The target, an endonuclease or one domain of it, had this sequence: MKWHVYMLRCSDDTIYTGITTDLNRRVEEHNSSLKGAKYTRTRRPTELIYSEQHEDKSSASKREHEIKKFSRVQKLGLLK

The starting design was a 79-residue minibinder: SEDLTEEEIEEQLRDRQKFLRGMAARIEELKRELERADGENAEAVRELLERRQKGFRGAKRVFRKFLEHVAEQRRREAQ

A model of the two together, with the target as the first chain:
């Protein structure tokens, strides 16, 4: 099962990082769920700006933690 | 359905209103910075202000939709 590491740009221009097995579903949840993640729920609308695929959850989770430690400049450097 | 408890409604109202006030305050701060800025600094501040204003418009739309959801939920509960 494929995992995605992704970044959202929030309405206050901050960047949120997460992982999921279903990118479209997760992005929709971030933008519509009233019981979803508090950080993005208050900072809607959010826009998917980056994603990368991983073969398993362990690899995706490791990459997610790595990206969360990046500076803003480093995060934006992943975009093309 | 994503019906909310009264406690959840109050919490989300507080959080969303605080976020919007913060965005408005940052925009006003940037407007003041723009008034004092010269040359290349003025262009950079103006671009940041425009991006924040766009985000604020989107956030206000989201807040209005949240209020509509709450109103609809309360109508269903009153029937």
């Amino acid at each position: 099962m494929k995992w995605h590491v992704y970044m959202l740009r929030c309405s206050d221009d901050t960047i949120y990082t997460g992982i999921t097995t279903d990118l479209n579903r997760r992005v929709e949840e971030h933008n519509s769920s009233l019981k979803g993640a508090k950080y993005t729920r208050t900072r809607r609308p959010t826009e998917l700006i980056y994603s990368e695929q991983h073969e398993d959850k362990s690899s995706a989770s490791k990459r997610e933690h790595e990206i969360k430690k990046f500076s803003r400049v480093q995060k934006l450097g992943l975009l093309k | 359905s994503e019906d909310l408890t009264e406690e959840e409604i109050e919490e989300q109202l507080r959080d969303r209103q605080k976020f919007l006030r913060g965005m408005a305050a940052r925009i006003e701060e940037l407007k003041r910075e723009l008034e004092r800025a010269d040359g290349e600094n003025a262009e950079a501040v103006r671009e940041l202000l425009e991006r924040r204003q766009k985000g604020f418009r989107g956030a206000k739309r989201v807040f209005r939709k949240f209020l509509e959801h709450v109103a609809e939920q309360r109508r269903r509960e009153a029937q």

The site on the target had two neighbouring parts. One ran from N31 to P45 and included the loop residues S33, L34 and K35, followed by a basic stretch containing K38, R41, R43 and R44. The other comprised S11 and the acidic pair D12 and D13.

The binder met this surface with an N-terminal loop and two helices. Its loop residues E2, D3 and L4 lay along target S33 to K35. On helix 1, binder E11 and D15 formed salt bridges with target K38, Q12 hydrogen-bonded to the backbone of target L34, and F19 packed against target D12, T42 and R43. On helix 2, binder R51 paired with target D13, V62 rested on target R44 and P45, and F66 and H69 touched target L34.

Every structure and binding effect described here was predicted by computation, and none was measured. In each round, a script made replacements in the best binder so far, the incumbent, and the variant was compared with it.

Round 1 tried A59Y on helix 2, and predicted affinity fell steeply. The alanine had only grazed target S11, R44 and P45, and with tyrosine there the binder could not be placed on the target with confidence. A light contact can mean either spare room or a gap that only a small residue fits. This result suggested the second reading.

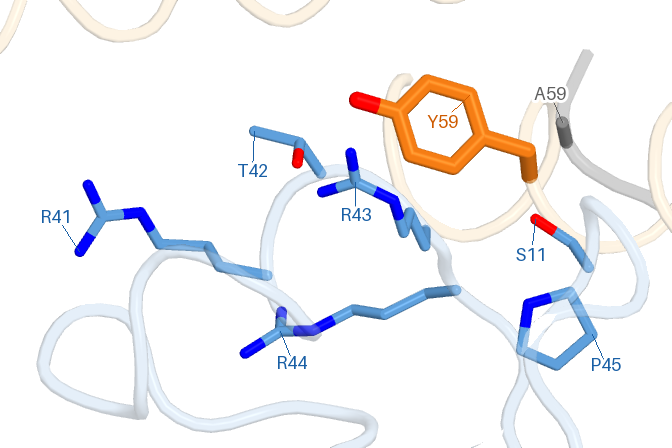
Binder A59Y near target S11 and R41 to P45, with the old side chain in gray, the new one in orange and target residues in blue. Throughout, dashed lines are the polar contacts of just the one model drawn; the text counts only contacts that most of the models share.

Round 2 made L4T in the N-terminal loop, which ranked far worse. Leucine had packed against target L34 and K35, whereas the threonine variant had no reliable bound arrangement. Threonine is shorter and more polar, so it probably could not supply the same hydrophobic cover.

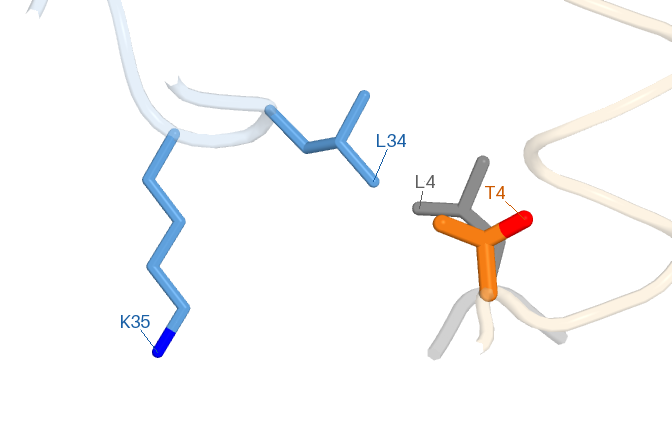
Binder L4T beside target L34 and K35.

In round 3, L4M+R52Y scored far below the incumbent. Binder L4 had been packed on target L34 and K35, while R52, on helix 2, had only brushed target D12 and D13. The variant's position on the target was uncertain. Methionine keeps leucine's hydrophobicity but changes its shape, and tyrosine removes a positive charge near two acids. Either could have been responsible.

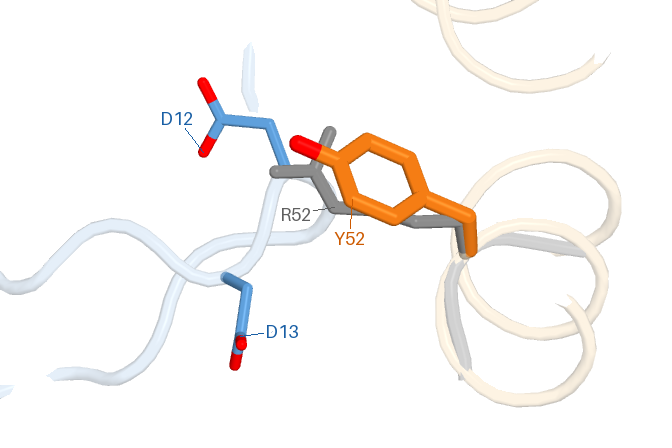
Binder R52Y near target D12 and D13, with the variant laid onto the earlier design's pose.

E2Y, in round 4, was predicted to impair binding severely. The glutamate had lain against target S33 and L34 and hydrogen-bonded to the L34 backbone. No dependable complex emerged with tyrosine. A carboxylate on a flexible arm can accept hydrogen bonds in ways that a rigid ring may not reproduce, which could explain the loss.

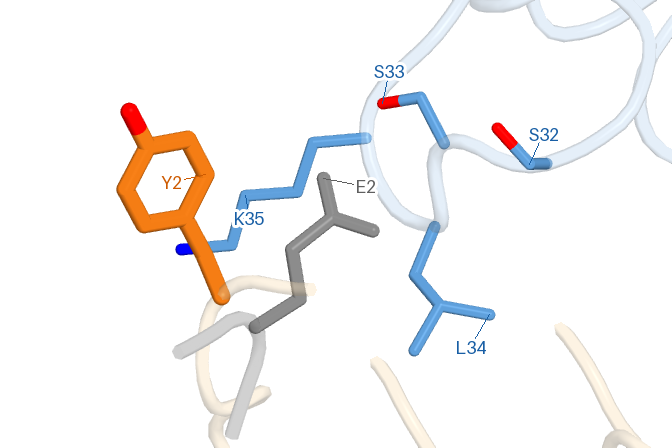
Binder E2Y beside target S32, S33, L34 and K35.

Round 5 combined D15N+R52L, and the variant was expected to be a much weaker binder. Binder D15 had formed a salt bridge with target K38, and R52 had been at the fringe of target D12 and D13. The modelling did not settle on a convincing pose. Asparagine preserves the size of aspartate but not its charge, making the salt bridge a natural suspect, although R52L also removed a charge and the effects could not be separated.

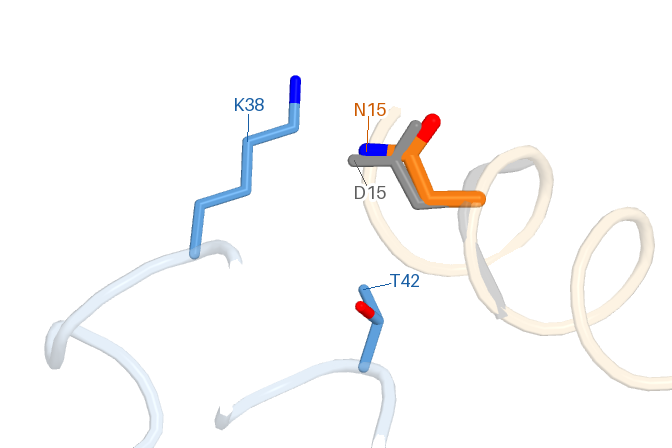
Binder D15N near target K38 and T42, with the variant superimposed on the earlier design's pose.

Round 6 tested E11Q on helix 1, and it ranked far worse. The glutamate had been salt-bridged to target K38, but the glutamine kept no lasting contact with the target. Binder D15 lost its own bridge to K38 as well. Since the two side chains are almost the same size, the negative charge was probably what mattered, perhaps also holding the lysine within reach of D15.

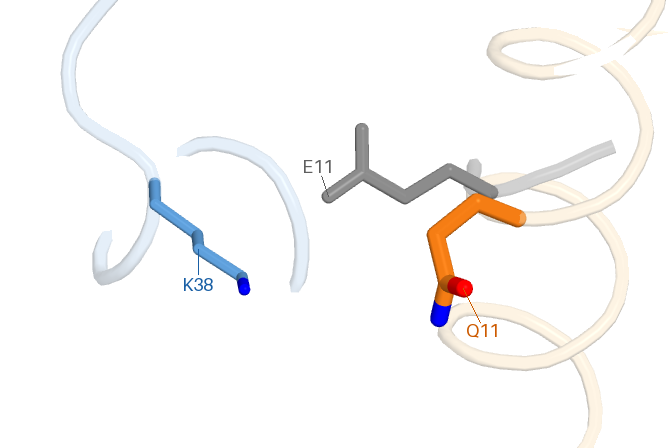
Binder E11Q and target K38.

With A59I in round 7, predicted affinity dropped sharply. In place of alanine's glancing contact with target S11, R44 and P45, the isoleucine left the binding geometry unresolved. An aromatic and a branched aliphatic side chain had now given the same result, pointing to a shortage of space at this position.

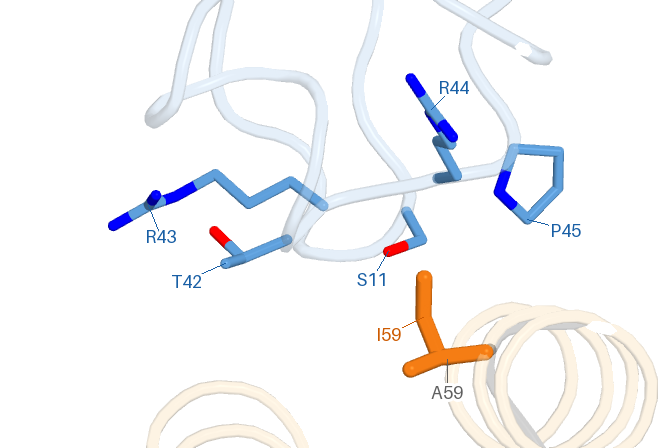
Binder A59I near target S11 and T42 to P45, with the variant overlaid on the earlier design's pose.

Round 8 introduced M23L on helix 1 and was predicted to improve binding. Methionine had made only faint contact with target S11 and D12, whereas leucine packed against D12. Binder R52 also gained a hydrogen bond to the D12 backbone. Leucine is more compact and less flexible than methionine, and it may have let this edge of the binder sit more closely. The M23L variant became the incumbent.

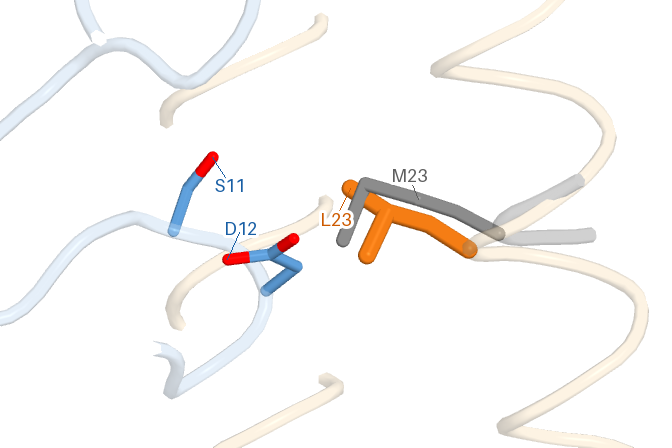
Binder M23L beside target S11 and D12.

R16W, on helix 1, scored below the new incumbent in round 9. The arginine had sat near target R41 and R44, a seemingly unfavorable meeting of positive charges. Tryptophan removed that charge and packed on target T42, which binder D15 now touched too, while binder F66 lost its packing on target L34. The contacts did not clearly explain the result, since much of the change looked helpful.

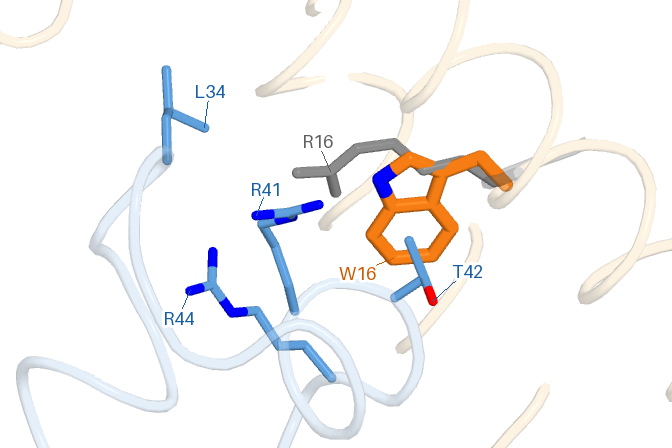
Binder R16W among target L34, R41, T42 and R44.

Round 10 applied E11Q to the incumbent carrying L23, and predicted affinity again fell a long way. The salt bridge to target K38 vanished, with no steady contact in its place. This time the accompanying loss was a hydrogen bond from binder E2 to target S33. What the two E11Q rounds shared was the broken bridge at position 11, strengthening the case for a charge there.

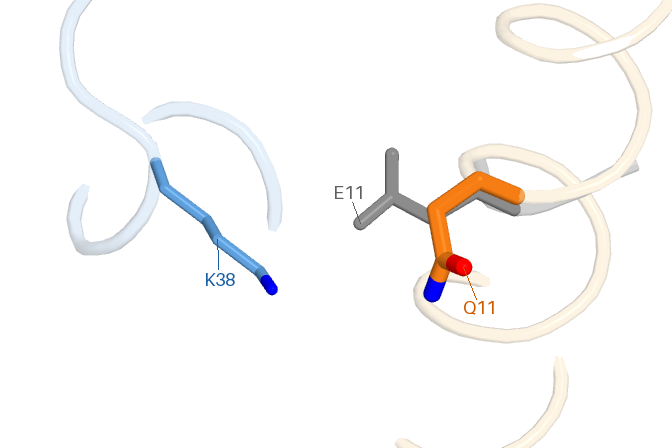
Binder E11Q near target K38.

Round 11 made L13I on helix 1, which ranked about level with the incumbent. Neither leucine nor isoleucine made a persistent contact with the target. An exchange of similar hydrophobic residues away from the interface had little obvious means of altering it, and L13 stayed.

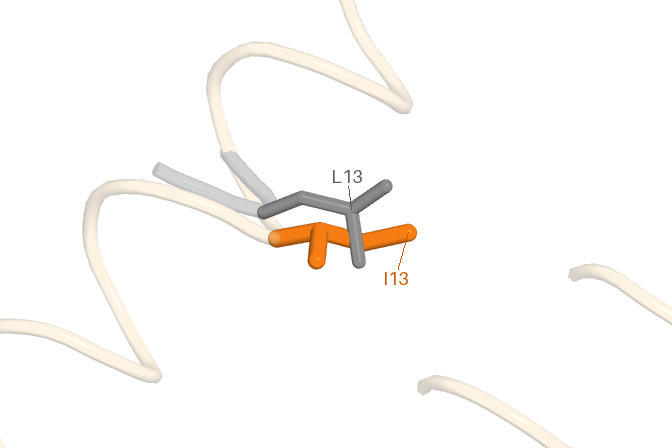
Binder L13I, with no target residue close enough to be drawn.

In round 12, D3M+R26K ranked better. Binder position 3 hydrogen-bonded to target K35 through its own backbone, and did so with either aspartate or methionine. Position 26, on helix 1, had no regular target contact as arginine or as lysine. The contacts therefore offered no explanation for the gain, and this round could not assign it to either replacement. Both were carried forward in the new incumbent.

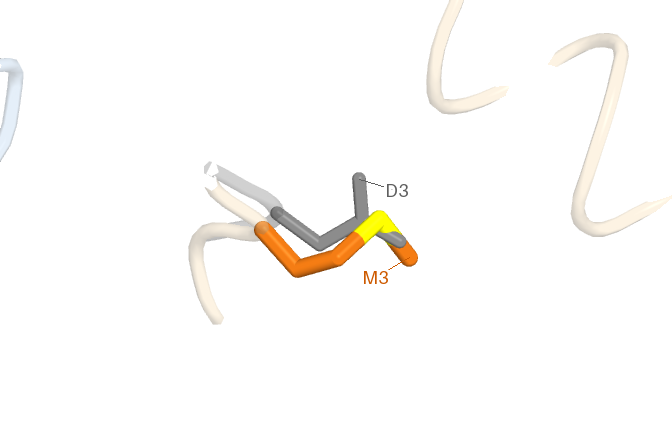
Binder D3M, with no target residue near enough to be shown.

Round 13 returned to R16W, and the variant was expected to be a weaker binder than the updated incumbent. As before, tryptophan replaced a positive charge near target R41 and R44, and both it and binder D15 packed on target T42. No loss of the binder F66 contact appeared this time, so that was unlikely to be the common cause. The bulky ring may simply have suited this polar surface poorly. Removing an apparent repulsion and adding packing had not been enough.

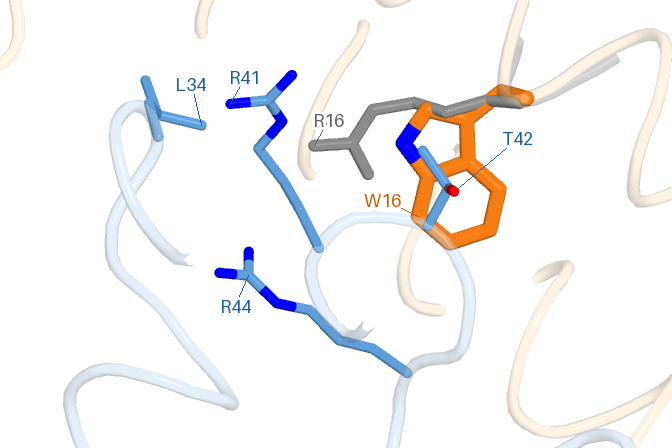
Binder R16W with target L34, R41, T42 and R44.

L4W+F19Y, in round 14, was predicted to impair binding heavily. Binder L4 had covered target L34 and K35, and F19 had packed against target D12, T42 and R43. With both enlarged, no trustworthy docking was found. Tryptophan may have overfilled the leucine's place, or tyrosine's hydroxyl may have fitted badly, but the pair gave no way to tell.

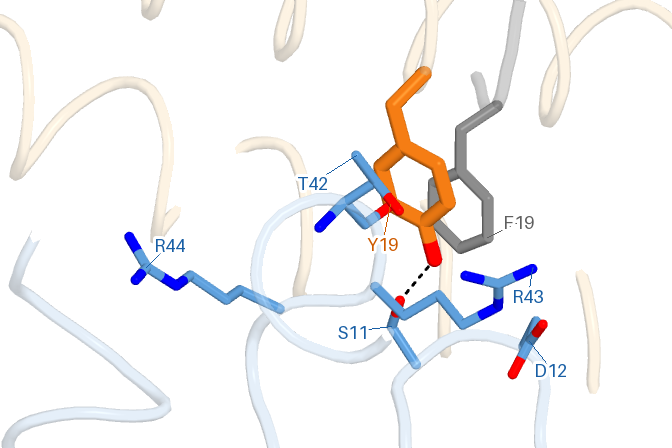
Binder F19Y among target S11, D12, T42, R43 and R44.

Round 15 tried E2W, which scored well below the incumbent, by a wide margin. The glutamate had packed on target S33 and L34 and hydrogen-bonded to S33 and the L34 backbone. Tryptophan merely skimmed L34, and the neighbouring binder M3 lost its backbone hydrogen bond to target K35. This suggested that E2 helped pin the binder's loop in place.

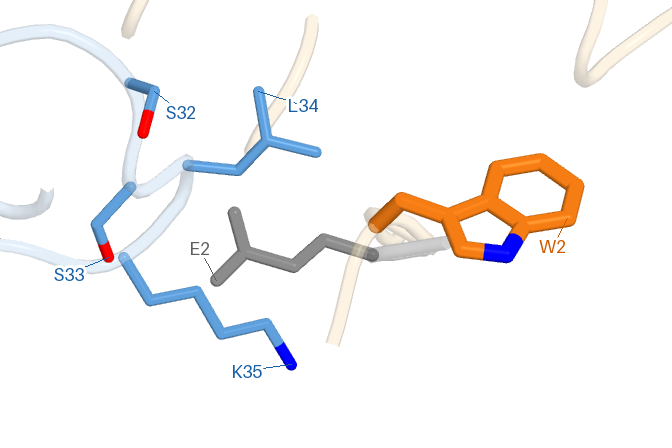
Binder E2W beside target S32 to K35.

Round 16 put E2L at the same position, and it too ranked far worse. Leucine lost the glutamate's hydrogen bonds and hardly reached target L34. The bond between the binder M3 backbone and target K35 disappeared again, as did the packing of binder F66 on L34. Because leucine is much smaller than tyrosine or tryptophan, ring bulk alone could not account for the pattern. All three lacked the carboxylate, which was the likelier explanation.

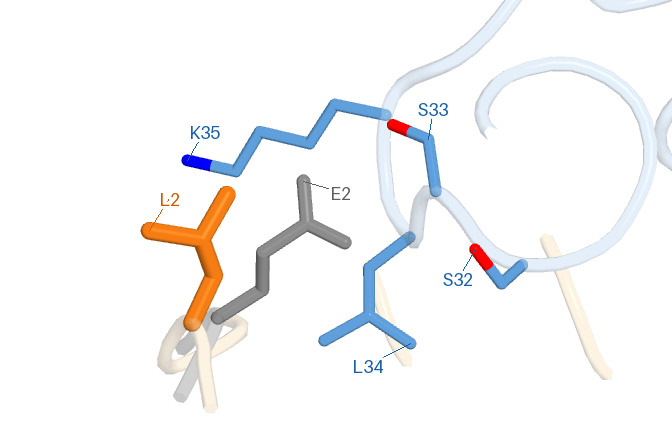
Binder E2L next to target S32, S33, L34 and K35.

Predicted affinity rose in round 17 with V62Y on helix 2. In the incumbent, valine packed only on target R44, while tyrosine reached N31, R44 and P45. Binder R16 was also no longer close to the like charge of target R41. Aromatic rings pack well against arginine and proline, and the broader contact plausibly produced the gain. Position 62 apparently had room that position 59, about one helical turn away, lacked. This variant took over as incumbent.

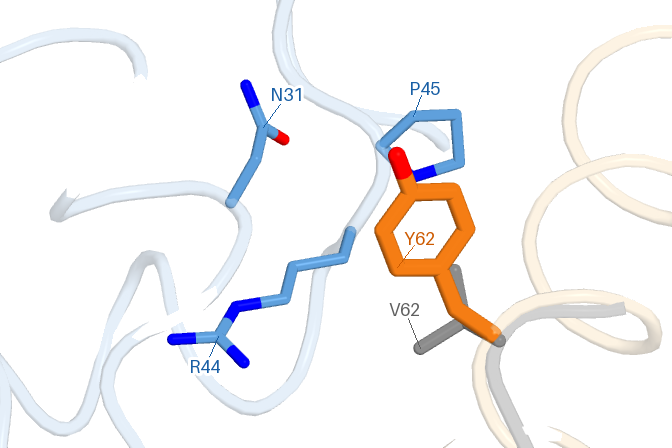
Binder V62Y against target N31, R44 and P45.

Round 18 restored the original aspartate with M3D, and predicted affinity was essentially unchanged. The backbone hydrogen bond to target K35 persisted, as might be expected of a bond that does not use the side chain. This hinted that R26K had contributed more to the gain in round 12, although it was never tested alone and the binder had since acquired Y62. The incumbent kept M3.

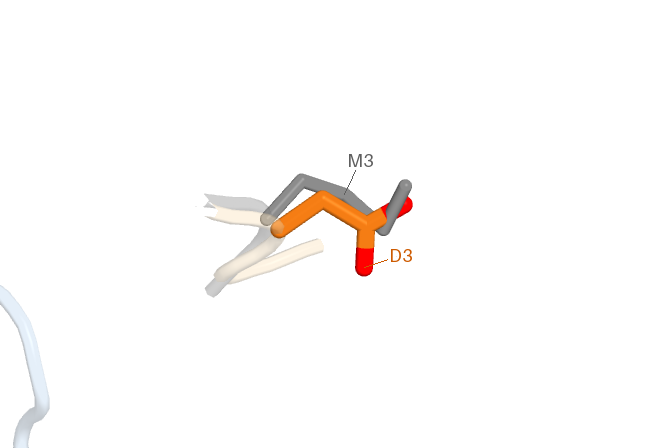
Binder M3D, with no target residue within drawing range.

In round 19, R52Q scored about the same as the incumbent. Arginine had hydrogen-bonded to the backbone of target D12 and packed on D12 and D13. Glutamine still packed on D12 and bonded to the backbone of target S11 instead. A neutral hydrogen-bond donor thus seemed able to stand in for the charged one. R52 was retained.

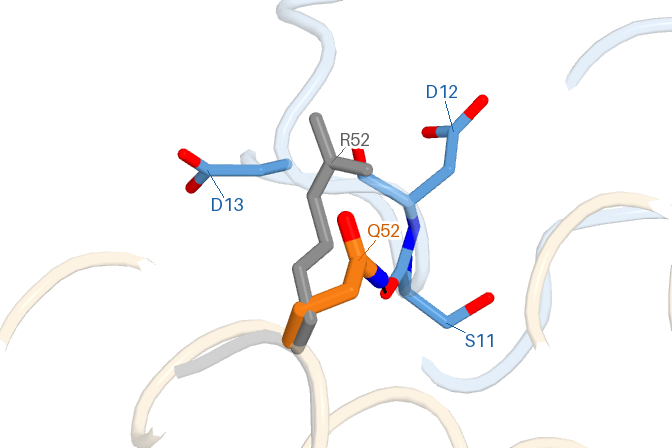
Binder R52Q beside target S11, D12 and D13.

The best design overall was the incumbent from round 17, carrying D3M+M23L+R26K+V62Y. It ranked far better than the starting design, and its interface was predicted with confidence. Its sequence was: SEMLTEEEIEEQLRDRQKFLRGLAAKIEELKRELERADGENAEAVRELLERRQKGFRGAKRYFRKFLEHVAEQRRREAQ

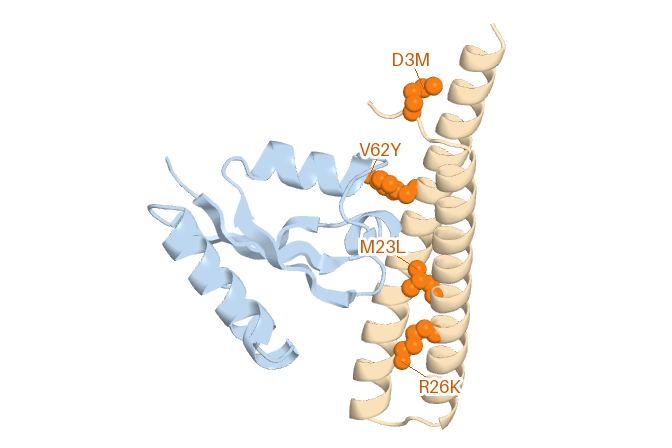
The final complex, with the target in pale blue, the binder in pale orange and the side chains that differ from the start as orange spheres.

Against this target, the predictions favored a binder that held the S33 to K35 loop with both hydrogen bonds and hydrophobic packing. That meant glutamate at binder position 2, leucine at position 4 and a backbone hydrogen bond from position 3, where either aspartate or methionine served. They also favored negative charge facing target K38, clearly at binder E11 and possibly at D15, which was only changed as part of a pair.

Elsewhere, the predictions preferred leucine at binder position 23 against target D12, and tyrosine at position 62 across target N31, R44 and P45. Position 52 accepted arginine or glutamine, both able to donate a hydrogen bond to the target backbone. Binder Q12, F19, R51, F66 and H69 remained in the interface, but their individual contributions were not tested. The changes to avoid, by these predictions, were aromatic or aliphatic residues at binder position 2, threonine at 4, a neutral amide at 11, tryptophan at 16 and bulky side chains in place of A59.